# Antibody Fv replacements at the interface with Immunity protein 8

Target, Immunity protein 8 from Eubacteriales: MEIKAINIKQKDYIDEEDFFLSCEVFIGPQKENYVYEVYDFNVISIKRLYEGFPDNGIMLNKGWMITKYYDESEMKQKINAIIKNCISDTDKNTYLNISSYFRMQES

Starting Fv: VH: QVQLKESGPGLVAPSQSLSITCTVSGFSLTSNNIHWVRQPPGKGLEWLGMMWSRGNTDYNSALKSRLSISKDNSKSQVFLKMNSLQTDDTAMYYCASSSVSRSSEMDYWGQGTSVTVSS VL: DIVMTQSPSSLAMSVGQKVTMNCKSSQSPGDEDWLNIDVAWYQQKPGQSPKLLIYFVPKRYSGVPDRFIGSGSGTDFTLTISSVEAEDLADYFCQQQHEGIFTFGGGTKVEIK

This is the structural model for those sequences.
């Protein structure tokens, strides 16, 4: 299992410490270029999250990466680590395990 | 039904500025990104820039110093401004949309507006 | 920015023949962090606006005939028309996104003999 592509669908970027991205990631087997599942995830800087946090409430979010700085290499490394920890006996079960971290898109 | 329509000046003198309006219907500018693309006569497509649904802009690096993209979400309008026009800016100018809920490729296009830069 | 080099610039084919056109990204192996297989292909018929054919290889956009086949990996991408029809007379453009910057190939003109 590997990353096939990562695309930005929404971008709200002020600087490396103040941003929000809505992304999709394509994940599939190493030797099969056209076999993949697509997942949605978000990236938010801790500063942006803090400034936008509800005054009275608890935030519960699935598929959010929270980081201090904008760094695409670290984002990719984190996704690769998640994939590695989700590897199972079948590709179907691997995709299902990944769906506990990111939102699987409807086909 | 989704529609995009470009409205521009048609003819512009050299060294002047170009302003084009993209009016959209059938979707919200808060749930879609809008791209600007031009095509000189008999030539290929050139991406100029985009308005992200959340208000950021990105530009073709070669043209960035001359371009400005803005929008009015309530009027469903996106605006392209290009400064210091020259004859090689003569082209068909398109706006196109991509949805933030799916893949980001340009799935709907306007009919285009022709811009001629001539003295 | 990424340069998309598209080839051939033009070709002429008879109805029923297989058409193949290619795009190559200037993205080096060290710049693969946000790029891979997500090239889009657009068709532009004479006097018309571009239309999306292929997004995220091998997916066809809604209503696109099965004869249009996207393929490729890494920096090399291919659009194939398995059996060309007269209505396929058009210019074809590949396109890639990298870090919010979008780049088109130079185009391939397909003519029908």
């Amino acid at each position: 299992m590997e990353i096939k592509a990562i695309n930005i669908k929404q971008k709200d970027y002020i600087d490396e410490e103040d941003f929000f991205l809505s992304c999709e990631v394509f994940i599939g087997p190493q030797k099969e270029n056209y076999v993949y599942e697509v997942y949605d995830f978000n990236v938010i800087s801790i500063k942006r999250l803090y400034e936008g946090f509800p005054d009275n409430g608890i935030m519960l979010n699935k598929g959010w990466m929270i980081t201090k700085y904008y760094d695409e290499s670290e984002m990719k490394q984190k996704i690769n680590a998640i994939i590695k920890n989700c590897i199972s006996d079948t590709d179907k079960n691997t995709y299902l395990n990944i769906s506990s971290y990111f939102r699987m898109q409807e086909s | 039904q989704v529609q995009l329509k470009e409205s521009g000046p048609g003819l512009v003198a050299p060294s002047q500025s170009l302003s084009i309006t993209c009016t959209v219907s059938g979707f919200s500018l808060t749930s879609n990104n809008i791209h600007w693309v031009r095509q000189p006569p008999g030539k290929g497509l050139e991406w100029l820039g985009m308005m992200w649904s959340r208000g950021n802009t990105d530009y073709n690096s070669a043209l960035k110093s001359r371009l400005s993209i803005s929008k009015d979400n309530s009027k469903s309008q996106v605006f392209l401004k290009m400064n210091s026009l020259q004859t090689d800016d003569t082209a068909m100018y398109y706006c196109a949309s991509s949805s933030v809920s799916r893949s980001s490729e340009m799935d709907y296009w306007g009919q285009g507006t022709s811009v001629t830069v001539s003295s | 920015d990424i340069v998309m080099t598209q080839s051939p610039s033009s070709l002429a084919m008879s109805v029923g023949q297989k058409v193949t056109m290619n795009c190559k990204s200037s993205q080096s192996p060290g710049d693969e962090d946000w790029l891979n297989i997500d090239v889009a292909w657009y068709q532009q018929k004479p006097g018309q606006s571009p239309k999306l054919l292929i997004y995220f290889v091998p997916k066809r956009y809604s209503g696109v005939p099965d004869r249009f086949i996207g393929s490729g990996s890494g920096t090399d991408f291919t659009l194939t028309i398995s059996s060309v029809e007269a209505e396929d007379l058009a210019d074809y453009f590949c396109q890639q996104q990298h870090e919010g910057i979008f780049t088109f190939g130079g185009g391939t003109k397909v003519e029908i003999k």

The site spans target strand residues Lys4 to Tyr13, Phe20, Glu24 and Phe26, loop residues Asn33, Tyr34 and Tyr36, and helical Glu72 and Lys76. Numbering is sequential along each chain, rather than by an antibody scheme. Every structure here is predicted, and every binding outcome is computed from those structures, not measured. Each step modifies the parent, the best design so far.

## 1. Light-chain p.Pro58Arg

Light-chain p.Pro58Arg is predicted to be highly unfavorable for binding. In the parent, this CDR-L2 proline rests against target Tyr34; the variant cannot be placed reliably. A long, charged side chain may fit poorly where a compact ring meets the tyrosine.

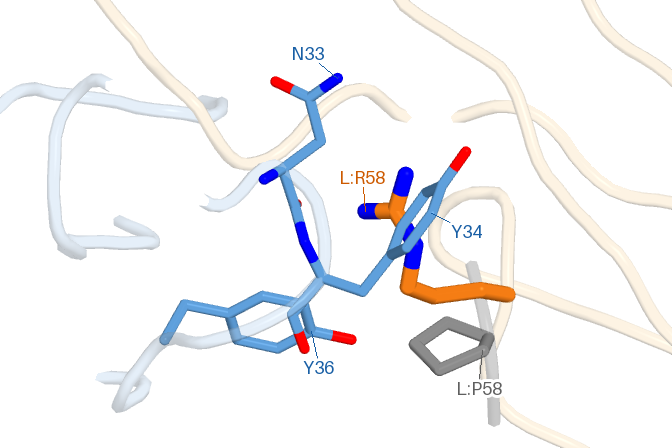
Light-chain p.Pro58Arg overlaid on the parent's pose near target Asn33, Tyr34 and Tyr36, with the old side chain gray, the new one orange and target residues blue. Here and below, any dashes link polar atoms that lie close in one sampled model; some don't hold up in repeat predictions, and the text doesn't count them.

## 2. Light-chain p.Pro58Phe

Bearing light-chain p.Pro58Phe, the binder is expected to bind much less strongly. Phenylalanine could in principle stack with target Tyr34, yet no dependable complex emerges. Since arginine fares similarly, added bulk or the loss of proline's backbone constraint is a likelier cause than charge.

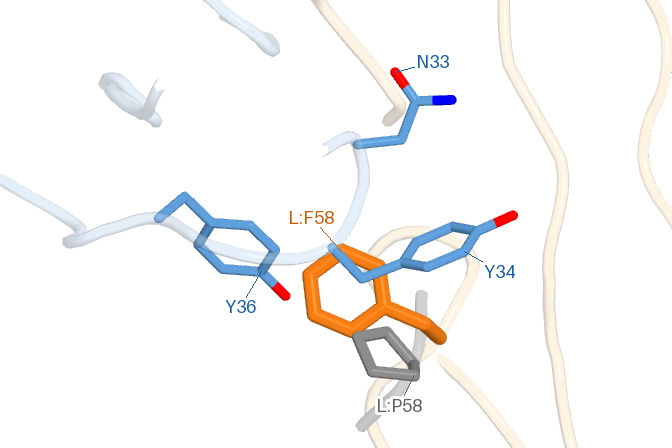
Light-chain p.Pro58Phe overlaid on the parent's pose near target Asn33, Tyr34 and Tyr36.

## 3. Light-chain p.Phe56Met

The light-chain p.Phe56Met variant has far weaker predicted binding than the parent. This CDR-L2 phenylalanine lies against target Asn7, Glu24 and Phe26, and its backbone hydrogen-bonds to target Tyr36. Methionine leaves the binding mode uncertain, suggesting that a flexible hydrophobic chain cannot stand in for the flat ring.

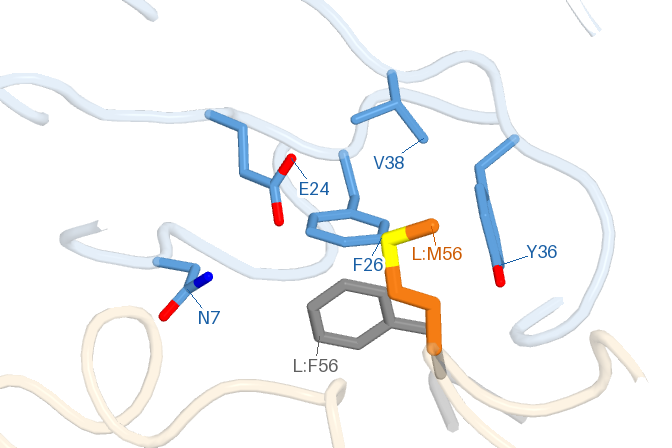
Light-chain p.Phe56Met with target Asn7, Glu24, Phe26 and Tyr36.

## 4. Heavy-chain p.Arg54Lys and p.Ser104Tyr, light-chain p.Asp33Trp

Together, heavy-chain p.Arg54Lys and p.Ser104Tyr and light-chain p.Asp33Trp are computed to be strongly unfavorable. In the parent, heavy-chain Arg54 forms a salt bridge with target Asp12, light-chain Asp33 forms another with target Lys76, and heavy-chain Ser104 grazes target Asn7 and Ile8. The variant has no trustworthy pose. Lysine keeps the charge, but the other replacements add large rings and remove an acid; their effects cannot be separated.

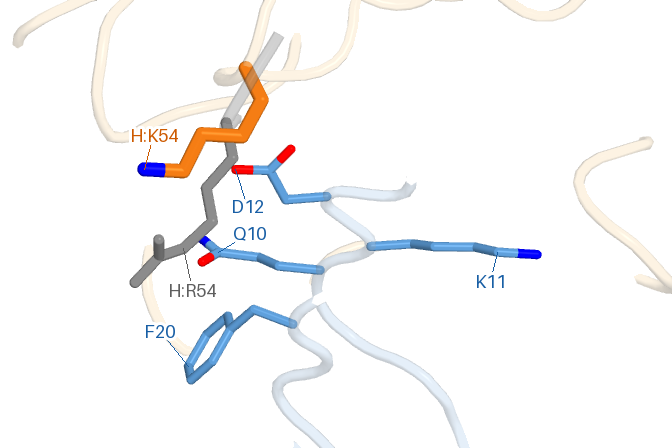
Heavy-chain p.Arg54Lys with target Gln10, Lys11, Asp12 and Phe20.

## 5. Heavy-chain p.Asp58Thr and p.Val100Thr

With heavy-chain p.Asp58Thr and p.Val100Thr, the binder is modelled as binding far less strongly. Asp58 in CDR-H2 pairs with target Lys11, while Val100 in CDR-H3 contacts target Gln10 and hydrogen-bonds through its backbone to target Lys9. The new complex is unresolved. Threonine removes the charge at one position and adds polarity at the other, and either could matter.

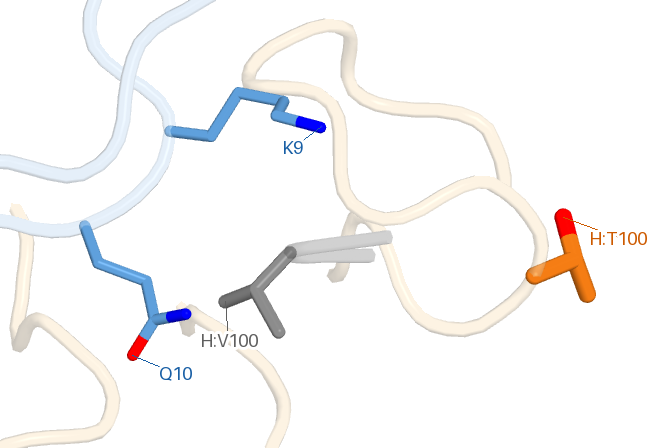
Heavy-chain p.Val100Thr overlaid on the parent's pose near target Lys9 and Gln10.

## 6. Heavy-chain p.Ser103Met

For the heavy-chain p.Ser103Met variant, predicted binding falls far below the parent's. This CDR-H3 serine only brushes target Glu24, yet methionine leaves no reliable placement. A light contact need not mean spare room: the position may require a small, polar residue.

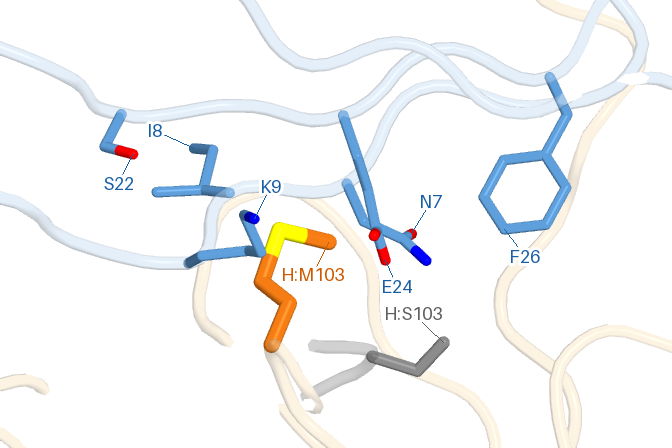
Heavy-chain p.Ser103Met overlaid on the parent's pose near target Asn7, Lys9 and Glu24.

## 7. Heavy-chain p.Asp58Ser and p.Ser103Arg, light-chain p.Phe56Leu

The combination of heavy-chain p.Asp58Ser and p.Ser103Arg with light-chain p.Phe56Leu is predicted to be very unfavorable. It removes the acid facing target Lys11, enlarges the residue beside target Glu24 and takes away the ring against target Phe26. Although arginine could pair with glutamate, no credible pose results, and no single replacement can be blamed.

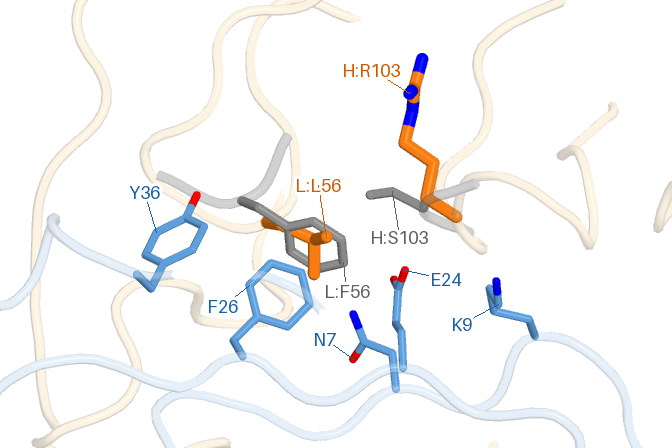
Light-chain p.Phe56Leu and heavy-chain p.Ser103Arg overlaid on the parent's pose near target Asn7, Glu24 and Phe26.

## 8. Light-chain p.Lys59Gly

Carrying light-chain p.Lys59Gly, the binder is expected to bind much more weakly. The CDR-L2 lysine leans on target Tyr36, and with glycine the docking becomes uncertain. Glycine both deletes the side chain and frees the backbone, so a looser loop may matter more than the missing contact.

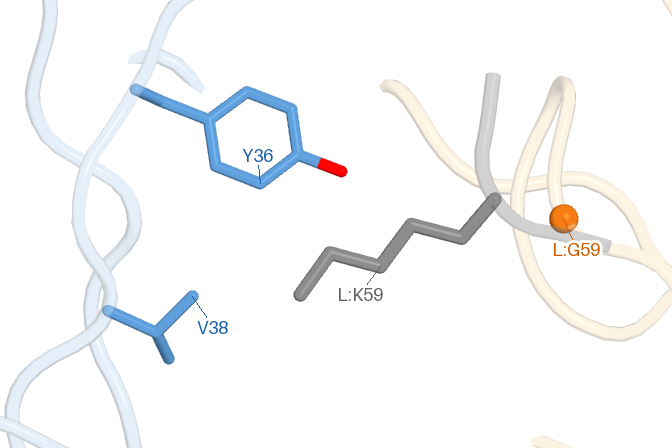
Light-chain p.Lys59Gly with target Tyr36 and Val38.

## 9. Heavy-chain p.Trp52Glu

The heavy-chain p.Trp52Glu variant is computed to bind far less strongly than the parent. This CDR-H2 tryptophan covers the target strand from Ile8 to Lys11. Glutamate yields no convincing complex despite the nearby target lysines, which suggests that broad surface contact counts for more here than complementary charge.

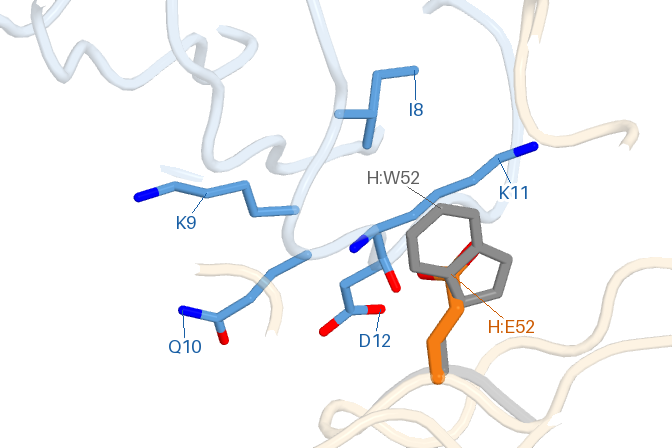
Heavy-chain p.Trp52Glu overlaid on the parent's pose along target Ile8 to Asp12.

## 10. Light-chain p.Asp38Leu, p.Gln97Asn and p.Glu99Ser

Light-chain p.Asp38Leu, p.Gln97Asn and p.Glu99Ser are jointly favorable for predicted binding, and the variant becomes the parent. In CDR-L1, Leu38 trades aspartate's hydrogen bond to target Asn7 for close contact with target Ala5 and Asn7. In CDR-L3, Asn97 hydrogen-bonds to that asparagine, which glutamine only skimmed. Ser99 hydrogen-bonds to target Glu72, where glutamate had placed like charges together.

Elsewhere, heavy-chain Ser103 gains a hydrogen bond to target Glu24 as light-chain Phe56 loses contact with it. Relieved repulsion and better packing are both plausible causes, but neither is isolated.

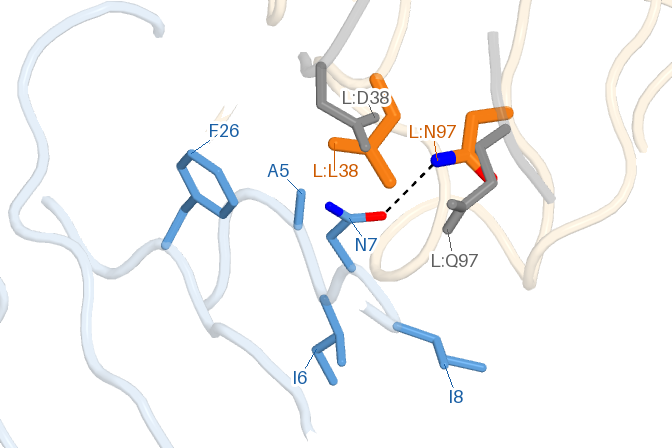
Light-chain p.Asp38Leu and p.Gln97Asn with target Ala5, Asn7 and Phe26.

## 11. Heavy-chain p.Arg54Leu, light-chain p.Trp34Phe

Bearing heavy-chain p.Arg54Leu and light-chain p.Trp34Phe, the binder is predicted to bind more strongly, and both are carried forward. In this parent, heavy-chain Arg54 contacts target Gln10, Asp12 and Phe20 without its earlier salt bridge. Leucine keeps those neighbors and adds target Lys11, so a nonpolar side chain may suffice. At light-chain 34 in CDR-L1, tryptophan touches target Ile6, Glu72 and Met75, whereas the smaller phenylalanine meets target Lys76. The gain belongs to the pair.

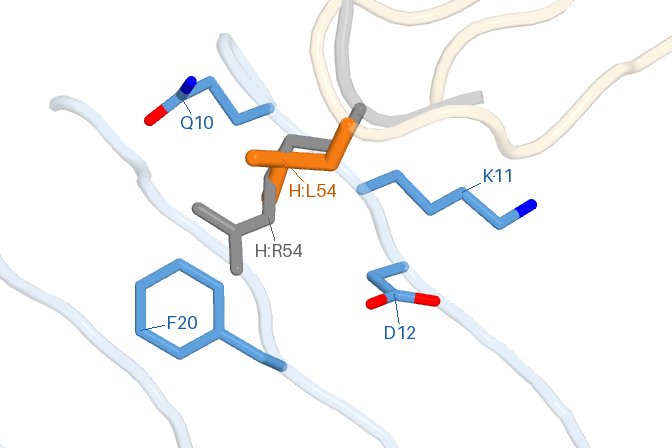
Heavy-chain p.Arg54Leu with target Gln10, Lys11, Asp12 and Phe20.

## 12. Heavy-chain p.Asn33Trp and p.Leu54Ile, light-chain p.Leu38Ile

The variant with heavy-chain p.Asn33Trp and p.Leu54Ile and light-chain p.Leu38Ile has much weaker modelled binding than the parent. Heavy-chain Trp33 in CDR-H1 preserves the hydrogen bond to the target Lys9 backbone and adds packing there. However, heavy-chain Ile54 retains only target Asp12, light-chain Ile38 loses target Ala5 and Phe26, and heavy-chain Val100 leaves target Gln10. Isoleucine branches nearer the backbone than leucine and may fit less well, though the tryptophan could also be shifting the interface.

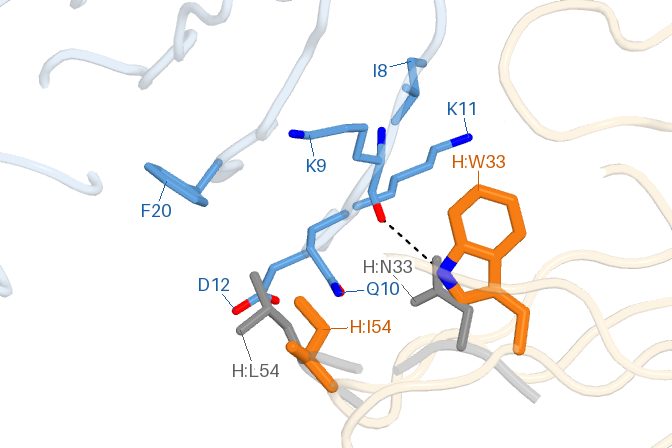
Heavy-chain p.Leu54Ile and p.Asn33Trp with target Lys9, Gln10, Asp12 and Phe20.

## 13. Heavy-chain p.Ser53Asp and p.Ser103Asn, light-chain p.Asn97Trp

Heavy-chain p.Ser53Asp and p.Ser103Asn plus light-chain p.Asn97Trp are computed to be highly unfavorable. The original residues hydrogen-bond to target Gln10, Glu24 and Asn7, respectively, and the variant cannot be positioned with confidence. Each replacement is larger, so crowding of these polar contacts is plausible, with the individual effects unknown.

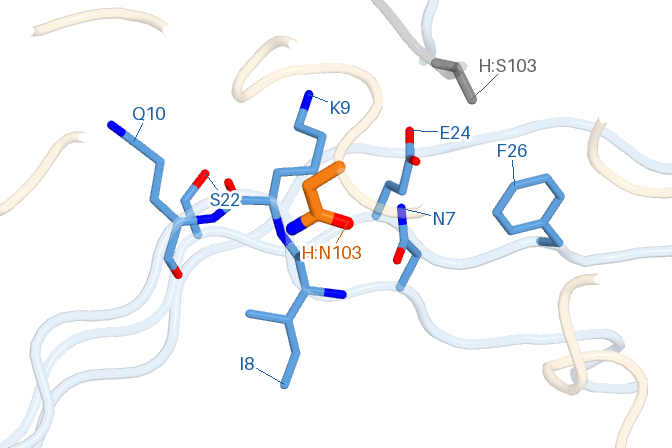
Heavy-chain p.Ser103Asn overlaid on the parent's pose near target Asn7, Lys9 and Glu24.

## 14. Heavy-chain p.Ser101Glu, light-chain p.Val57Ile and p.Pro58Ala

With heavy-chain p.Ser101Glu and light-chain p.Val57Ile and p.Pro58Ala, the binder is expected to bind far less strongly. Both light-chain positions still touch target Tyr34. Heavy-chain Glu101 grazes target Lys9, Glu24 and Gln105, where serine had no stable partner.

Heavy-chain Ser103 switches its hydrogen bonding from target Glu24 to target Asn7 and the Ile8 backbone. Heavy-chain Ser53 and Asn56 lose their bonds to target Gln10 and the Tyr13 backbone. This rearrangement may explain the decline, but it cannot be traced to one replacement.

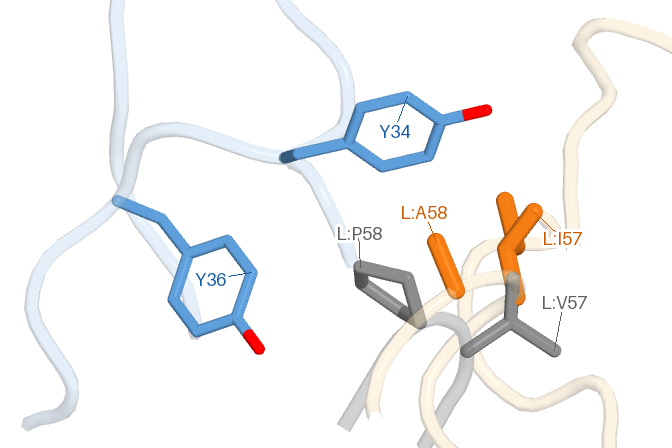
Light-chain p.Pro58Ala and p.Val57Ile with target Tyr34 and Tyr36.

## 15. Light-chain p.Leu38Trp

The light-chain p.Leu38Trp variant falls far short of the parent in predicted binding. Leucine nestles against target Ala5, Asn7 and Phe26, while tryptophan gives no dependable binding mode. Its double ring is probably too large for this space.

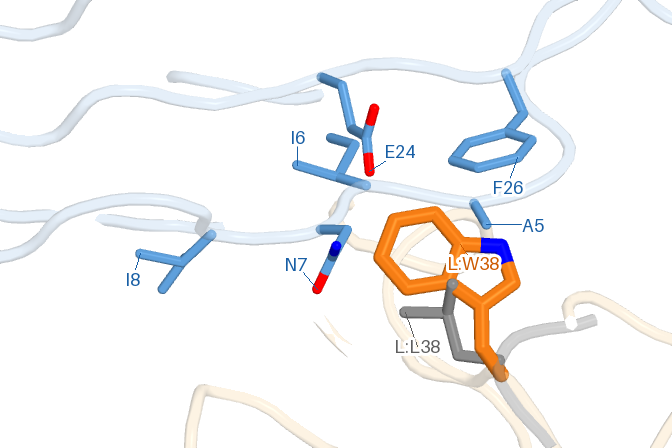
Light-chain p.Leu38Trp overlaid on the parent's pose near target Ala5, Asn7 and Phe26.

## 16. Heavy-chain p.Ser53Ile

Heavy-chain p.Ser53Ile is predicted to be unfavorable for binding. The CDR-H2 serine hydrogen-bonds to target Gln10, which isoleucine only brushes, and neighboring heavy-chain Leu54 loses contact with target Gln10 and Lys11. The small hydroxyl side chain seems both to make a bond and to let the loop sit close.

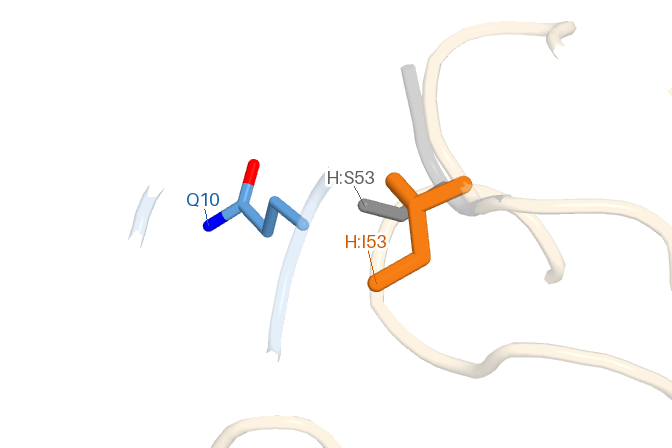
Heavy-chain p.Ser53Ile with target Gln10.

## 17. Heavy-chain p.Asp58Gly, light-chain p.Ile37Val

Bearing heavy-chain p.Asp58Gly and light-chain p.Ile37Val, the binder is modelled as binding less strongly. Glycine gives up the salt bridge to target Lys11. The shorter valine in CDR-L1 loses isoleucine's contacts with target Ala5, Phe26 and Tyr36. Neither new residue engages the target consistently, and either loss could account for the result.

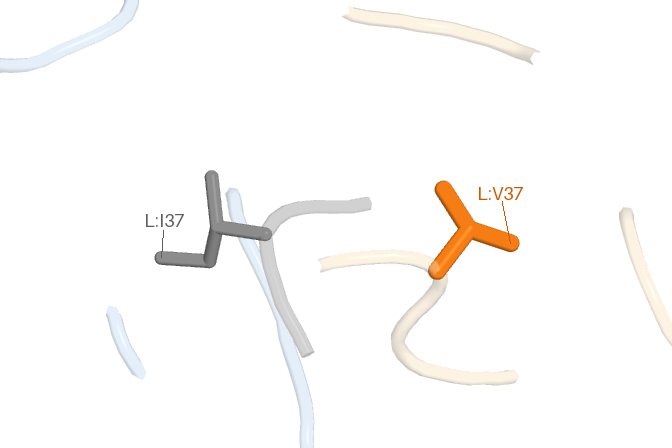
Light-chain p.Ile37Val, with the parent overlaid on the new pose and no target residue near enough to draw.

## 18. Heavy-chain p.Asn56Ser

The heavy-chain p.Asn56Ser variant is predicted to bind more strongly than the parent and is kept. This CDR-H2 serine preserves asparagine's hydrogen bond to the target Tyr13 backbone but sheds its contacts with target Lys11 and Asp12. Light-chain Lys59 also leaves target Tyr36. These contacts do not explain the gain, although a smaller residue might make the same bond with less strain.

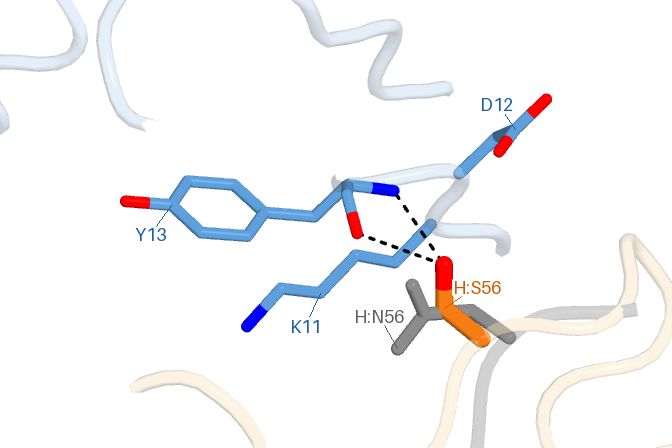
Heavy-chain p.Asn56Ser with target Lys11, Asp12 and Tyr13.

## The resulting design

The best design overall is the product of step 18: VH: QVQLKESGPGLVAPSQSLSITCTVSGFSLTSNNIHWVRQPPGKGLEWLGMMWSLGSTDYNSALKSRLSISKDNSKSQVFLKMNSLQTDDTAMYYCASSSVSRSSEMDYWGQGTSVTVSS VL: DIVMTQSPSSLAMSVGQKVTMNCKSSQSPGDEDFLNILVAWYQQKPGQSPKLLIYFVPKRYSGVPDRFIGSGSGTDFTLTISSVEAEDLADYFCQQNHSGIFTFGGGTKVEIK

It carries heavy-chain p.Arg54Leu and p.Asn56Ser and light-chain p.Trp34Phe, p.Asp38Leu, p.Gln97Asn and p.Glu99Ser. Its predicted binding is far better than the starting design's, and its interface is modelled with confidence.

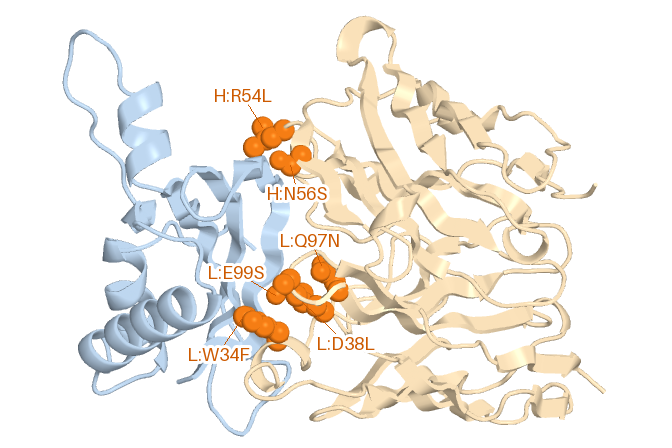
The final complex, with the target pale blue, the binder pale orange and side chains that differ from the start as orange spheres.

## What the target wants from a binder

Along target Ile8 to Tyr13, the predictions favor a broad aromatic at heavy-chain 52, leucine at 54 beside target Phe20, and an acid at 58 facing target Lys11. Small polar residues supply the hydrogen bonds: heavy-chain Ser53 to target Gln10, Ser56 to the target Tyr13 backbone, and Ser103 to target Glu24.

Around target Ala5, Phe26 and Tyr34, they favor closely fitted hydrophobic residues: light-chain Ile37, Leu38, Phe56 and Pro58. Light-chain Phe34 lies against target Ile6 and Lys76, and neutral polar light-chain Asn97 and Ser99 bond to target Asn7 and Glu72. Support for light-chain 34, 37, 97 and 99, heavy-chain 58 and both leucines comes chiefly from grouped replacements.

The predictions argue against bulk at light-chain 38 and 58 or heavy-chain 53 and 103, against removing the rings at heavy-chain 52 and light-chain 56, against glycine at light-chain 59, and probably against an acid beside target Glu72.